The target is a GIY-YIG nuclease family protein from Bacteroidota. The site in question centres on a loop near its amino terminus, together with the strands on either side and the adjoining surface, and the binder is a nanobody. Every structure and every judgement of binding here comes from computation, and none has been measured.

Target sequence: MSFVYVIESLVDQTWYTGIALDVERRLKKHNVGKNRFTKGHRPWKIIFTETHPDWESARKREKYLKSASGKRWLSKYLDEHGGDTEFPGGLRHAGTESHTGTKTYF

Starting binder sequence: QVQLVETGGGLVQPGGSLRLSCTASGFTFSDNRINWVRQAPGKGLEWLSGIEPSGNTKYYADSVKGRFTISRDNAKNTLYLQMNSLQPDDTAVYFCAKPKLERGLYYDEGGDGLYWGQGTQVTVSS

Modelled complex:
């Protein structure tokens, strides 16, 4: 099982699309500065994941989501499904706890 | 034009508290994620906290989690940072910051992709 994921910068709302076997572990690597592109936009949150049977399938989807068409699709998808991780209809945790606590330099 | 104005800084003793405010104009405040960042003397910028448009989802850096609380009042176009248990290494200029671009658009015009206020000085000293 491979995953396609999209992360969004909490600071400037830039997106990054990737593929991984373990998205939470990959998010940690981004947030500690292990990737040259993403280190400058930290911290990041996951906004989209998609399960794929193999790496080849995930790679095709990743390429699409990086394209202009894929970004428009994802924007529309997120608008239709609550978009920014807030749940108007879901139970909110009292004092909602932040996922990421990393230092970011601009 | 986008304006962000931070207030509420000052001198406080270790263990003390302050509440910062950021008043916003020139954009639809209630549609935007807003962040608090700080810059200590001789250091780069440090992201502290962010809050989603509705105010229901909040994010904190590990360095301030449990001590600082972000909140917003969308009717007043105002962002807040309640800071408790302040220590000398919290001494910095504090800024609120707003993304320049909509979600998913990469900022590539040179610069940091953010609008900033002028900042408010917080000094924690005996």
């Amino acid at each position: 099982m491979s995953f396609v994921y999209v992360i969004e910068s909490l600071v400037d709302q830039t997106w990054y699309t990737g593929i991984a076997l373990d998205v939470e572990r990959r998010l940690k690597k981004h947030n500690v500065g292990k990737n040259r592109f993403t280190k400058g936009h930290r911290p990041w949150k996951i906004i989209f994941t998609e399960t794929h049977p193999d790496w080849e399938s995930a790679r095709k989807r990743e390429k699409y989501l990086k394209s202009a068409s894929g970004k428009r699709w994802l924007s529309k998808y997120l608008d239709e499904h609550g978009g920014d991780t807030e749940f108007p209809g879901g139970l909110r945790h009292a004092g909602t706890e932040s996922h990421t606590g990393t230092k970011t330099y601009f | 034009q986008v304006q962000l104005v931070e207030t509420g800084g000052g001198l406080v003793q270790p263990g003390g508290s302050l509440r910062l405010s950021c008043t916003a104009s020139g954009f639809t405040f209630s549609d935007n994620r807003i962040n608090w960042v700080r810059q200590a003397p001789g250091k780069g910028l440090e992201w502290l906290s962010g809050i989603e448009p509705s105010g229901n989802t909040k994010y904190y850096a590990d360095s301030v989690k449990g001590r600082f609380t972000i909140s917003r009042d969308n009717a007043k176009n105002t962002l807040y940072l309640q800071m408790n248990s302040l220590q000398p290494d919290d001494t910095a200029v504090y800024f609120c910051a707003k993304p320049k671009l909509e979600r998913g658009l990469y900022y590539d015009e040179g610069g940091d992709g953010l609008y900033w206020g002028q900042g408010t000085q917080v000094t924690v000293s005996s």

Residues are numbered sequentially along each chain, without an antibody numbering scheme. In the starting model, binder framework residue W47 lies against a hydrophobic patch formed by target L10, V11 and P43. Binder R33 in CDR1 and R103 in CDR3 form salt bridges with target E8, while binder E52 in CDR2 pairs with target K45. CDR3 also covers target D12 and Q13. This sequence is the first working design.

With P99→Y in CDR3, the predicted association of the binder with the target deteriorates. The proline rests against target D12 and Q13, whereas the tyrosine design cannot be placed on the target with confidence. A large aromatic ring probably finds too little room so close to the target loop. The working design keeps its proline.

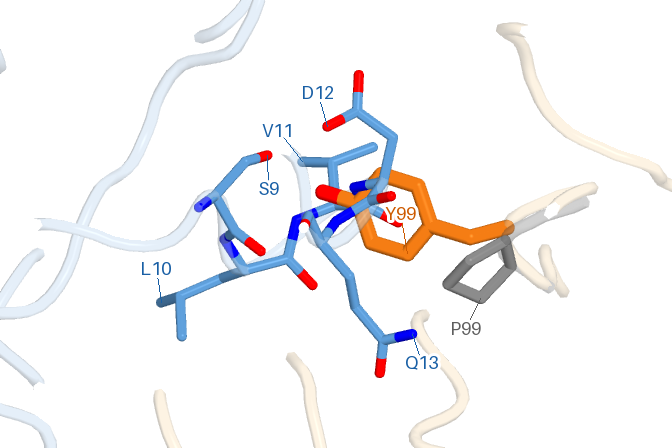
P99→Y is overlaid on the earlier pose beside target S9, L10, V11, D12 and Q13, with the old side chain gray, the new one orange and target residues blue. Throughout, dashed lines are the polar contacts of just the one model drawn; a bond that most other predictions lack is treated as absent in the text.

The binder is changed by G55→N in CDR2, with no net effect on predicted binding. Neither residue makes a lasting contact with the target. The pose moves and binder L114 leaves target D12, but the added amide seems to be tolerated without finding a partner. G55 stays.

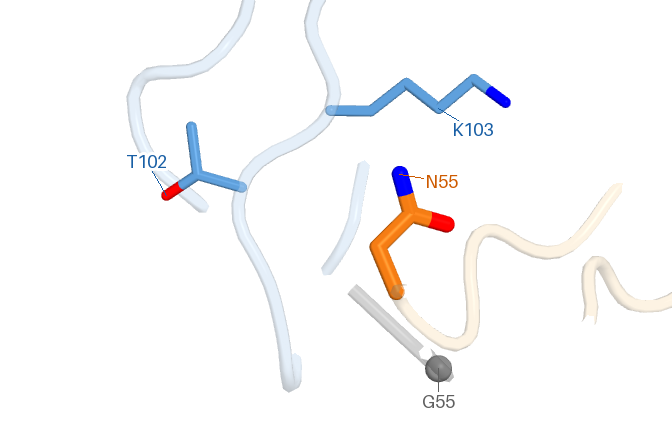
G55→N is shown with target T102 and K103.

Y59→N, also in CDR2, likely makes the binder neither tighter nor looser than the working design in the model. Tyrosine lies against target L10 and K45 and hydrogen bonds to the lysine; the shorter asparagine keeps only the L10 contact. As the pose shifts, binder R33 loses its bonds to target E8 and S9, while framework L45 and E46 engage target F106 and Y105. These losses and gains may offset each other. The replacement is not carried forward.

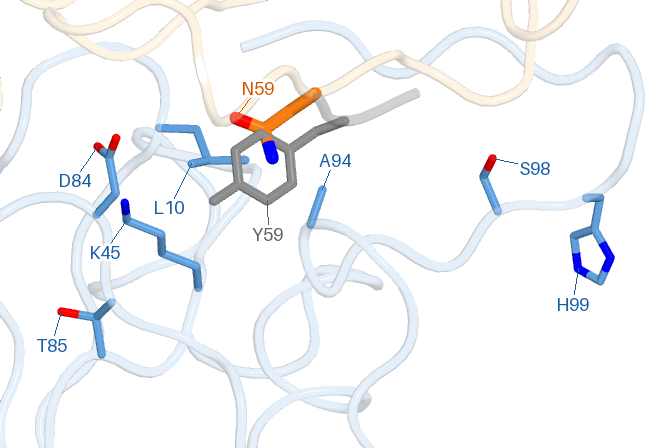
Y59→N is shown among target residues including L10, K45, D84 and T85.

What D112→N in CDR3 produces is tighter predicted binding. The aspartate only grazes target D12, another acid, whereas the neutral asparagine settles against it and hydrogen bonds to its backbone. The two side chains are nearly the same shape, so relief of charge repulsion is a plausible cause. The pose also adjusts, adding a backbone hydrogen bond between binder L45 and target F106 and bringing binder E46 against target Y105. This becomes the working design.

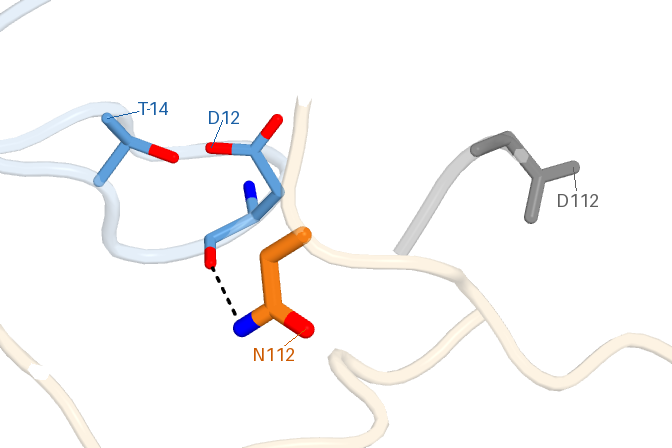
D112→N is shown with target D12 and T14, the old binder overlaid on the new pose.

The effect of E52→Y on computed binding, judged against the working design, is a large reduction. The glutamate forms a salt bridge with target K45, although it also lies near the like charge of target D84. Tyrosine removes that pairing and adds a bulky ring, and no reliable pose emerges. Either change could contribute, and E52 is retained.

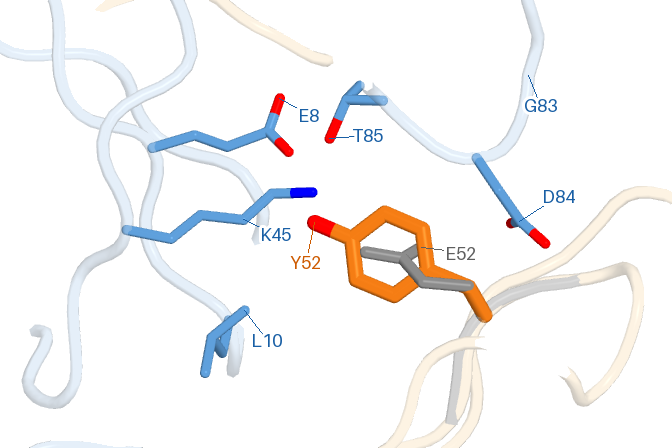
E52→Y is overlaid on the earlier pose near target residues including E8, L10, K45 and D84.

With S54→H in CDR2, the modelled association seems to hold. Serine hydrogen bonds to target D84, while histidine merely brushes it. Binder E52 also draws away from D84, so the loss of a hydrogen bond may be balanced by less repulsion between the acids. The working design keeps S54.

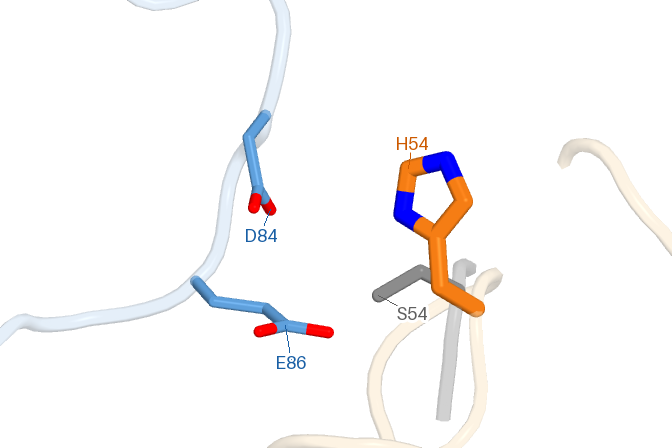
S54→H is shown with target D84 and E86.

The binder is changed by R103→G in CDR3, and what follows for predicted binding is severe impairment. The arginine lies along target E8 and Q13 and forms a salt bridge with E8. Glycine offers neither charge nor packing surface, and the design has no dependable pose; added loop flexibility may compound the loss. The arginine, apparently valuable despite its nearness to target K45, remains.

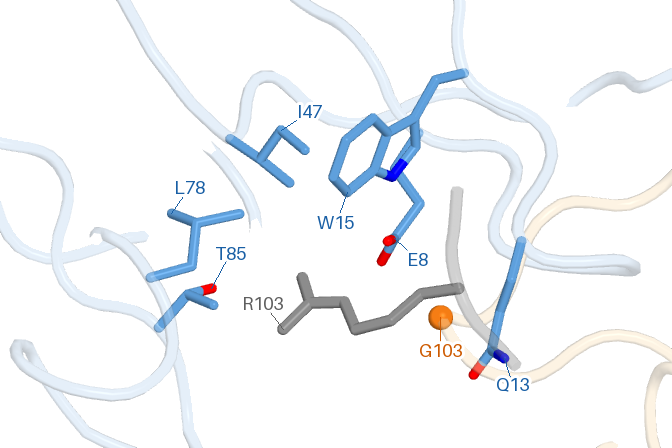
R103→G is overlaid on the earlier pose near target residues including E8, Q13 and W15.

N112→A is expected to leave the binder about as tight as the working design. Alanine gives up the hydrogen bond to the backbone of target D12 and only skims target D12, T14 and H41. Elsewhere, binder L101 gains packing against target Q13 and binder R103 loses packing against target E8. Since alanine does about as well as asparagine, the advantage over aspartate probably owes more to the absence of negative charge than to the hydrogen bond. N112 stays.

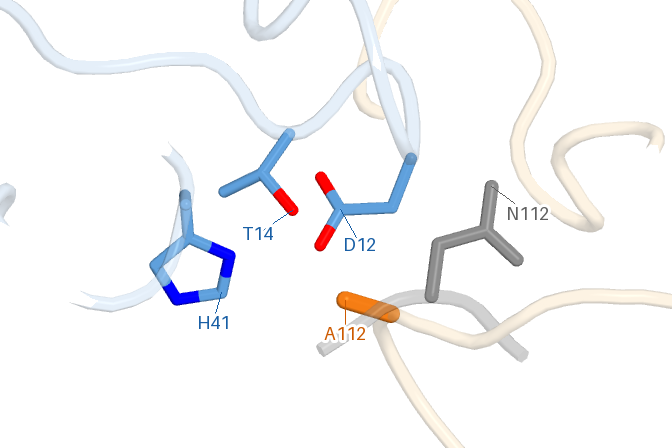
N112→A is shown with target D12, T14 and H41.

What L105→F in CDR3 produces in the model is tighter binding. Leucine has no persistent contact with the target, and phenylalanine makes only glancing ones with target D12, Q13 and T14, which hardly explain the gain. The benefit may be indirect: in the shifted pose, binder Y106 meets target T14, binder R33 meets target Q13 and binder Y59 meets target K45, though some other contacts lapse. F105 joins N112 in the working design.

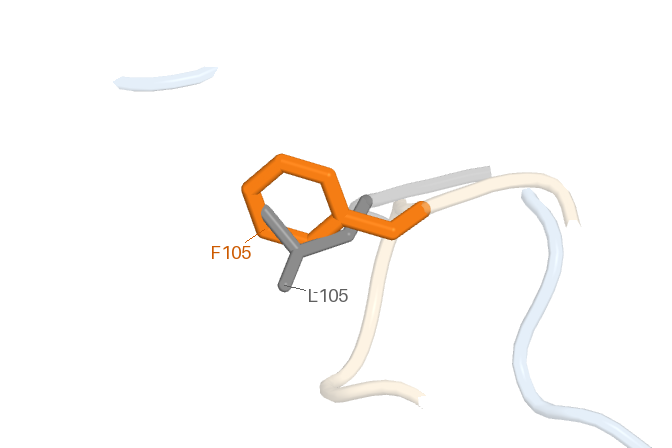
L105→F is shown with no target residue near enough to be drawn.

The effect of E52→Y, now made alongside F105, is a large reduction in predicted binding. Once again the glutamate that pairs with target K45 is removed, and the tyrosine design finds no trustworthy placement. The altered CDR3 evidently does not compensate for this change in CDR2, and the working design stands.

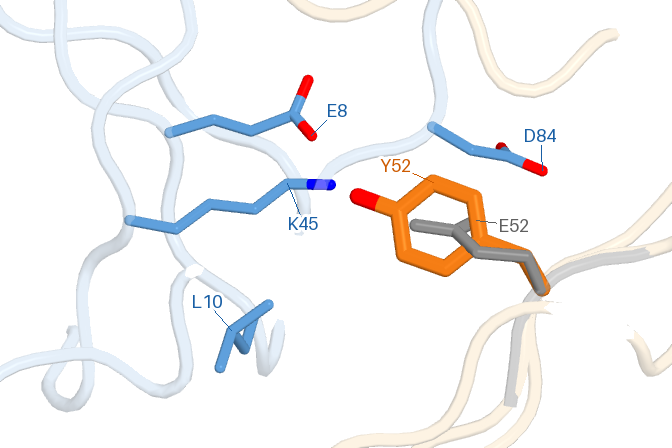
E52→Y is overlaid on the earlier pose beside target E8, L10, K45 and D84.

With R33→T in CDR1, the computed association deteriorates sharply. Arginine forms a salt bridge with target E8, hydrogen bonds to the backbone of target S9 and rests against target Q13. Threonine, short and uncharged, sustains no contact at all. The pose moves, and the hydrogen bond from the backbone of binder L101 to target Q13 also disappears. The position appears to need reach and positive charge, and R33 is kept.

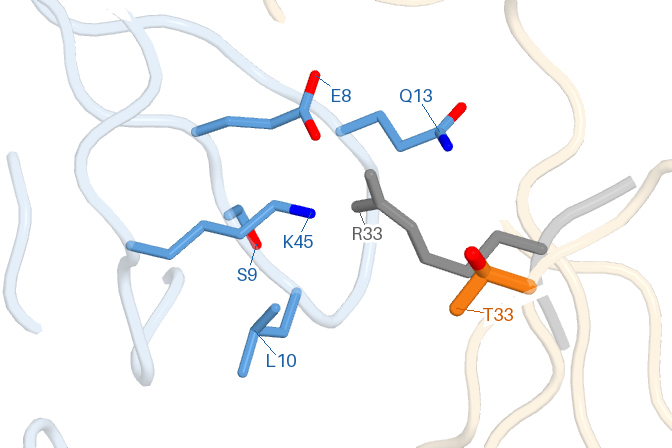
R33→T is shown with target E8, S9, L10, Q13 and K45.

The binder is changed by E102→S in CDR3, and predicted binding is impaired. Both residues touch target Q13 only lightly, so the local contacts do not account for the result. In the shifted pose, binder Y107 gains a hold on target D12, but binder D89 loses its salt bridge with target K103 and binder Y106 leaves target H41. The glutamate may influence how the loop sits, and it remains in the working design.

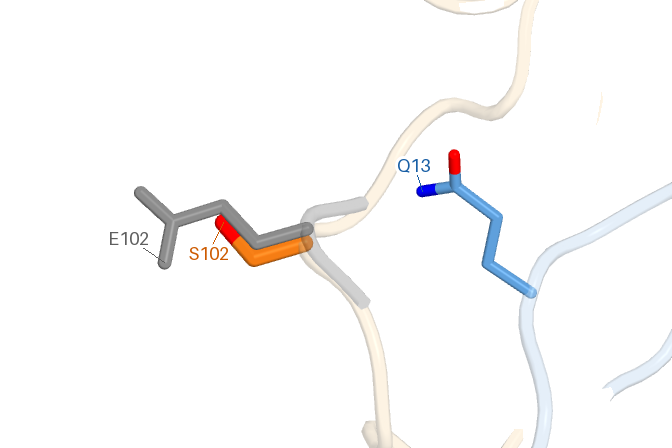
E102→S is shown with target Q13.

P99→A is predicted to make a tighter binder than the working design. Alanine lies against target D12 and Q13 just as proline does, but the pose changes around it. Backbone hydrogen bonds form between binder F105 and target W15 and between binder W47 and target T104, while some side-chain contacts, such as the packing of binder Y59 against target K45, are lost. Alanine may free the backbone from the constraint of the proline ring without imposing the bulk of tyrosine. A99 is carried forward with F105 and N112.

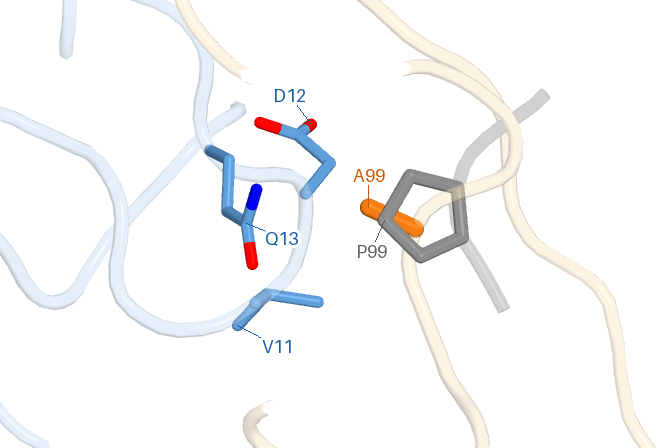
P99→A is shown with target V11, D12 and Q13.

What N56→G in CDR2 produces is weaker computed binding. Asparagine just reaches target H93, and glycine has equally faint contact with target G95 and T96. The clearer losses are in CDR3, where F105 gives up its backbone bond to target W15 and binder Y106 leaves target W15 and Y16, although binder G104 gains a backbone bond to target Q13. How the effect would pass between the loops is unclear. N56 stays.

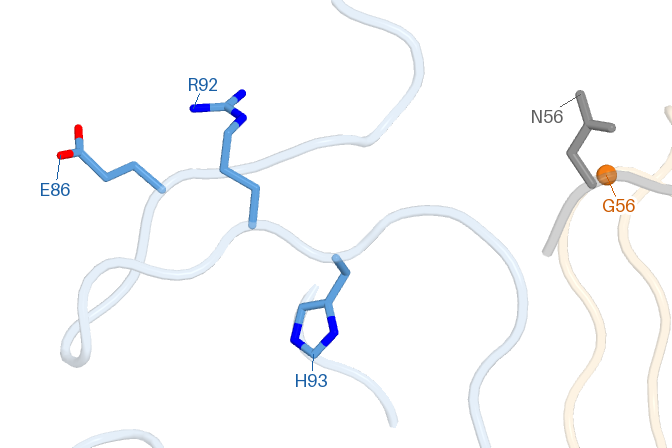
N56→G is shown with target E86, R92 and H93.

The effect of E52→K on predicted binding, judged against the working design, is a reduction. Lysine lies against target D84, but it puts a positive charge beside target K45 where there was a salt bridge. Binder R33 also loses contact with target S9 and L10. Both replacements tried here break the pairing with K45, which suggests that it matters; the heavier penalty for tyrosine hints that shape matters too. E52 is retained.

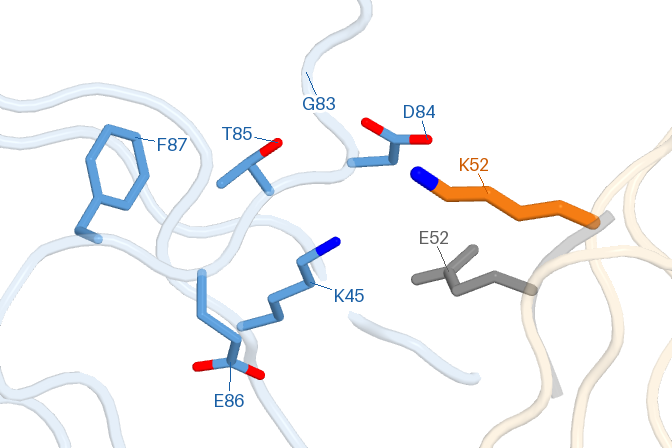
E52→K is shown among target residues including K45, D84, T85 and E86.

With P53→H in CDR2, the modelled association seems to deteriorate. Proline makes no sustained contact with the target, whereas histidine rests against target D84 and hydrogen bonds to it. The contacts therefore do not explain the loss. Proline may help hold the loop in a shape that presents neighbouring E52, and the replacement is left behind.

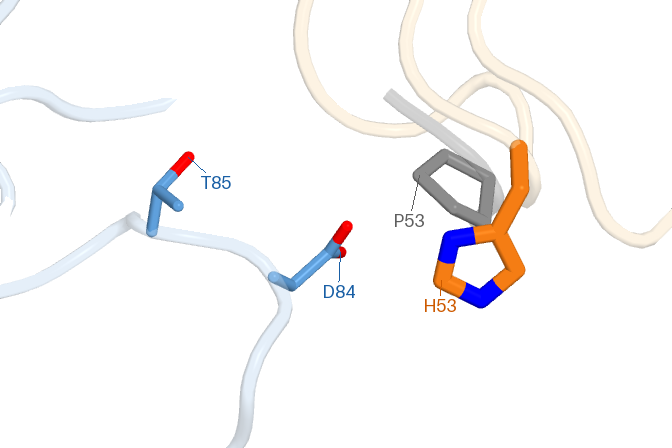
P53→H is shown with target D84 and T85.

The best design of the series carries P99→A/L105→F/D112→N. Its predicted binding is far better than that of the starting design, and its interface is modelled with moderate confidence.

Final binder sequence: QVQLVETGGGLVQPGGSLRLSCTASGFTFSDNRINWVRQAPGKGLEWLSGIEPSGNTKYYADSVKGRFTISRDNAKNTLYLQMNSLQPDDTAVYFCAKAKLERGFYYDEGGNGLYWGQGTQVTVSS

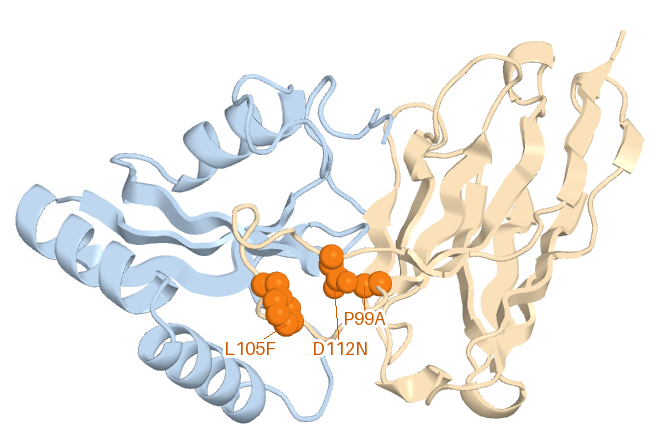
The whole final complex is shown with the target pale blue, the binder pale orange and the side chains that differ from the start as orange spheres.

The predictions favor a binder that matches the neighbouring charges of target E8 and K45, with arginines at binder positions 33 and 103 for the acid and a glutamate at 52 for the lysine. Around these, binder W47, Y59 and L114 cover the hydrophobic patch at target L10 and V11. In the final model, CDR3 also pairs its backbone with target W15, lays the rings of binder Y106 and Y107 against target Y16, and sets binder D108 and E109 against target K66 and K71, although those side chains are untested by replacement.

Within CDR3, the predictions favor a small alanine at 99, phenylalanine over leucine at 105, and a neutral residue at 112 beside target D12. Binder positions 54, 55 and 59 tolerate the replacements tried without benefit. The predictions argue against shortening either arginine, placing an aromatic or positive residue at 52, or crowding 99 with a large ring. They also favor keeping binder P53, N56 and E102, whose replacement weakens modelled binding even though they have little or no contact with the target.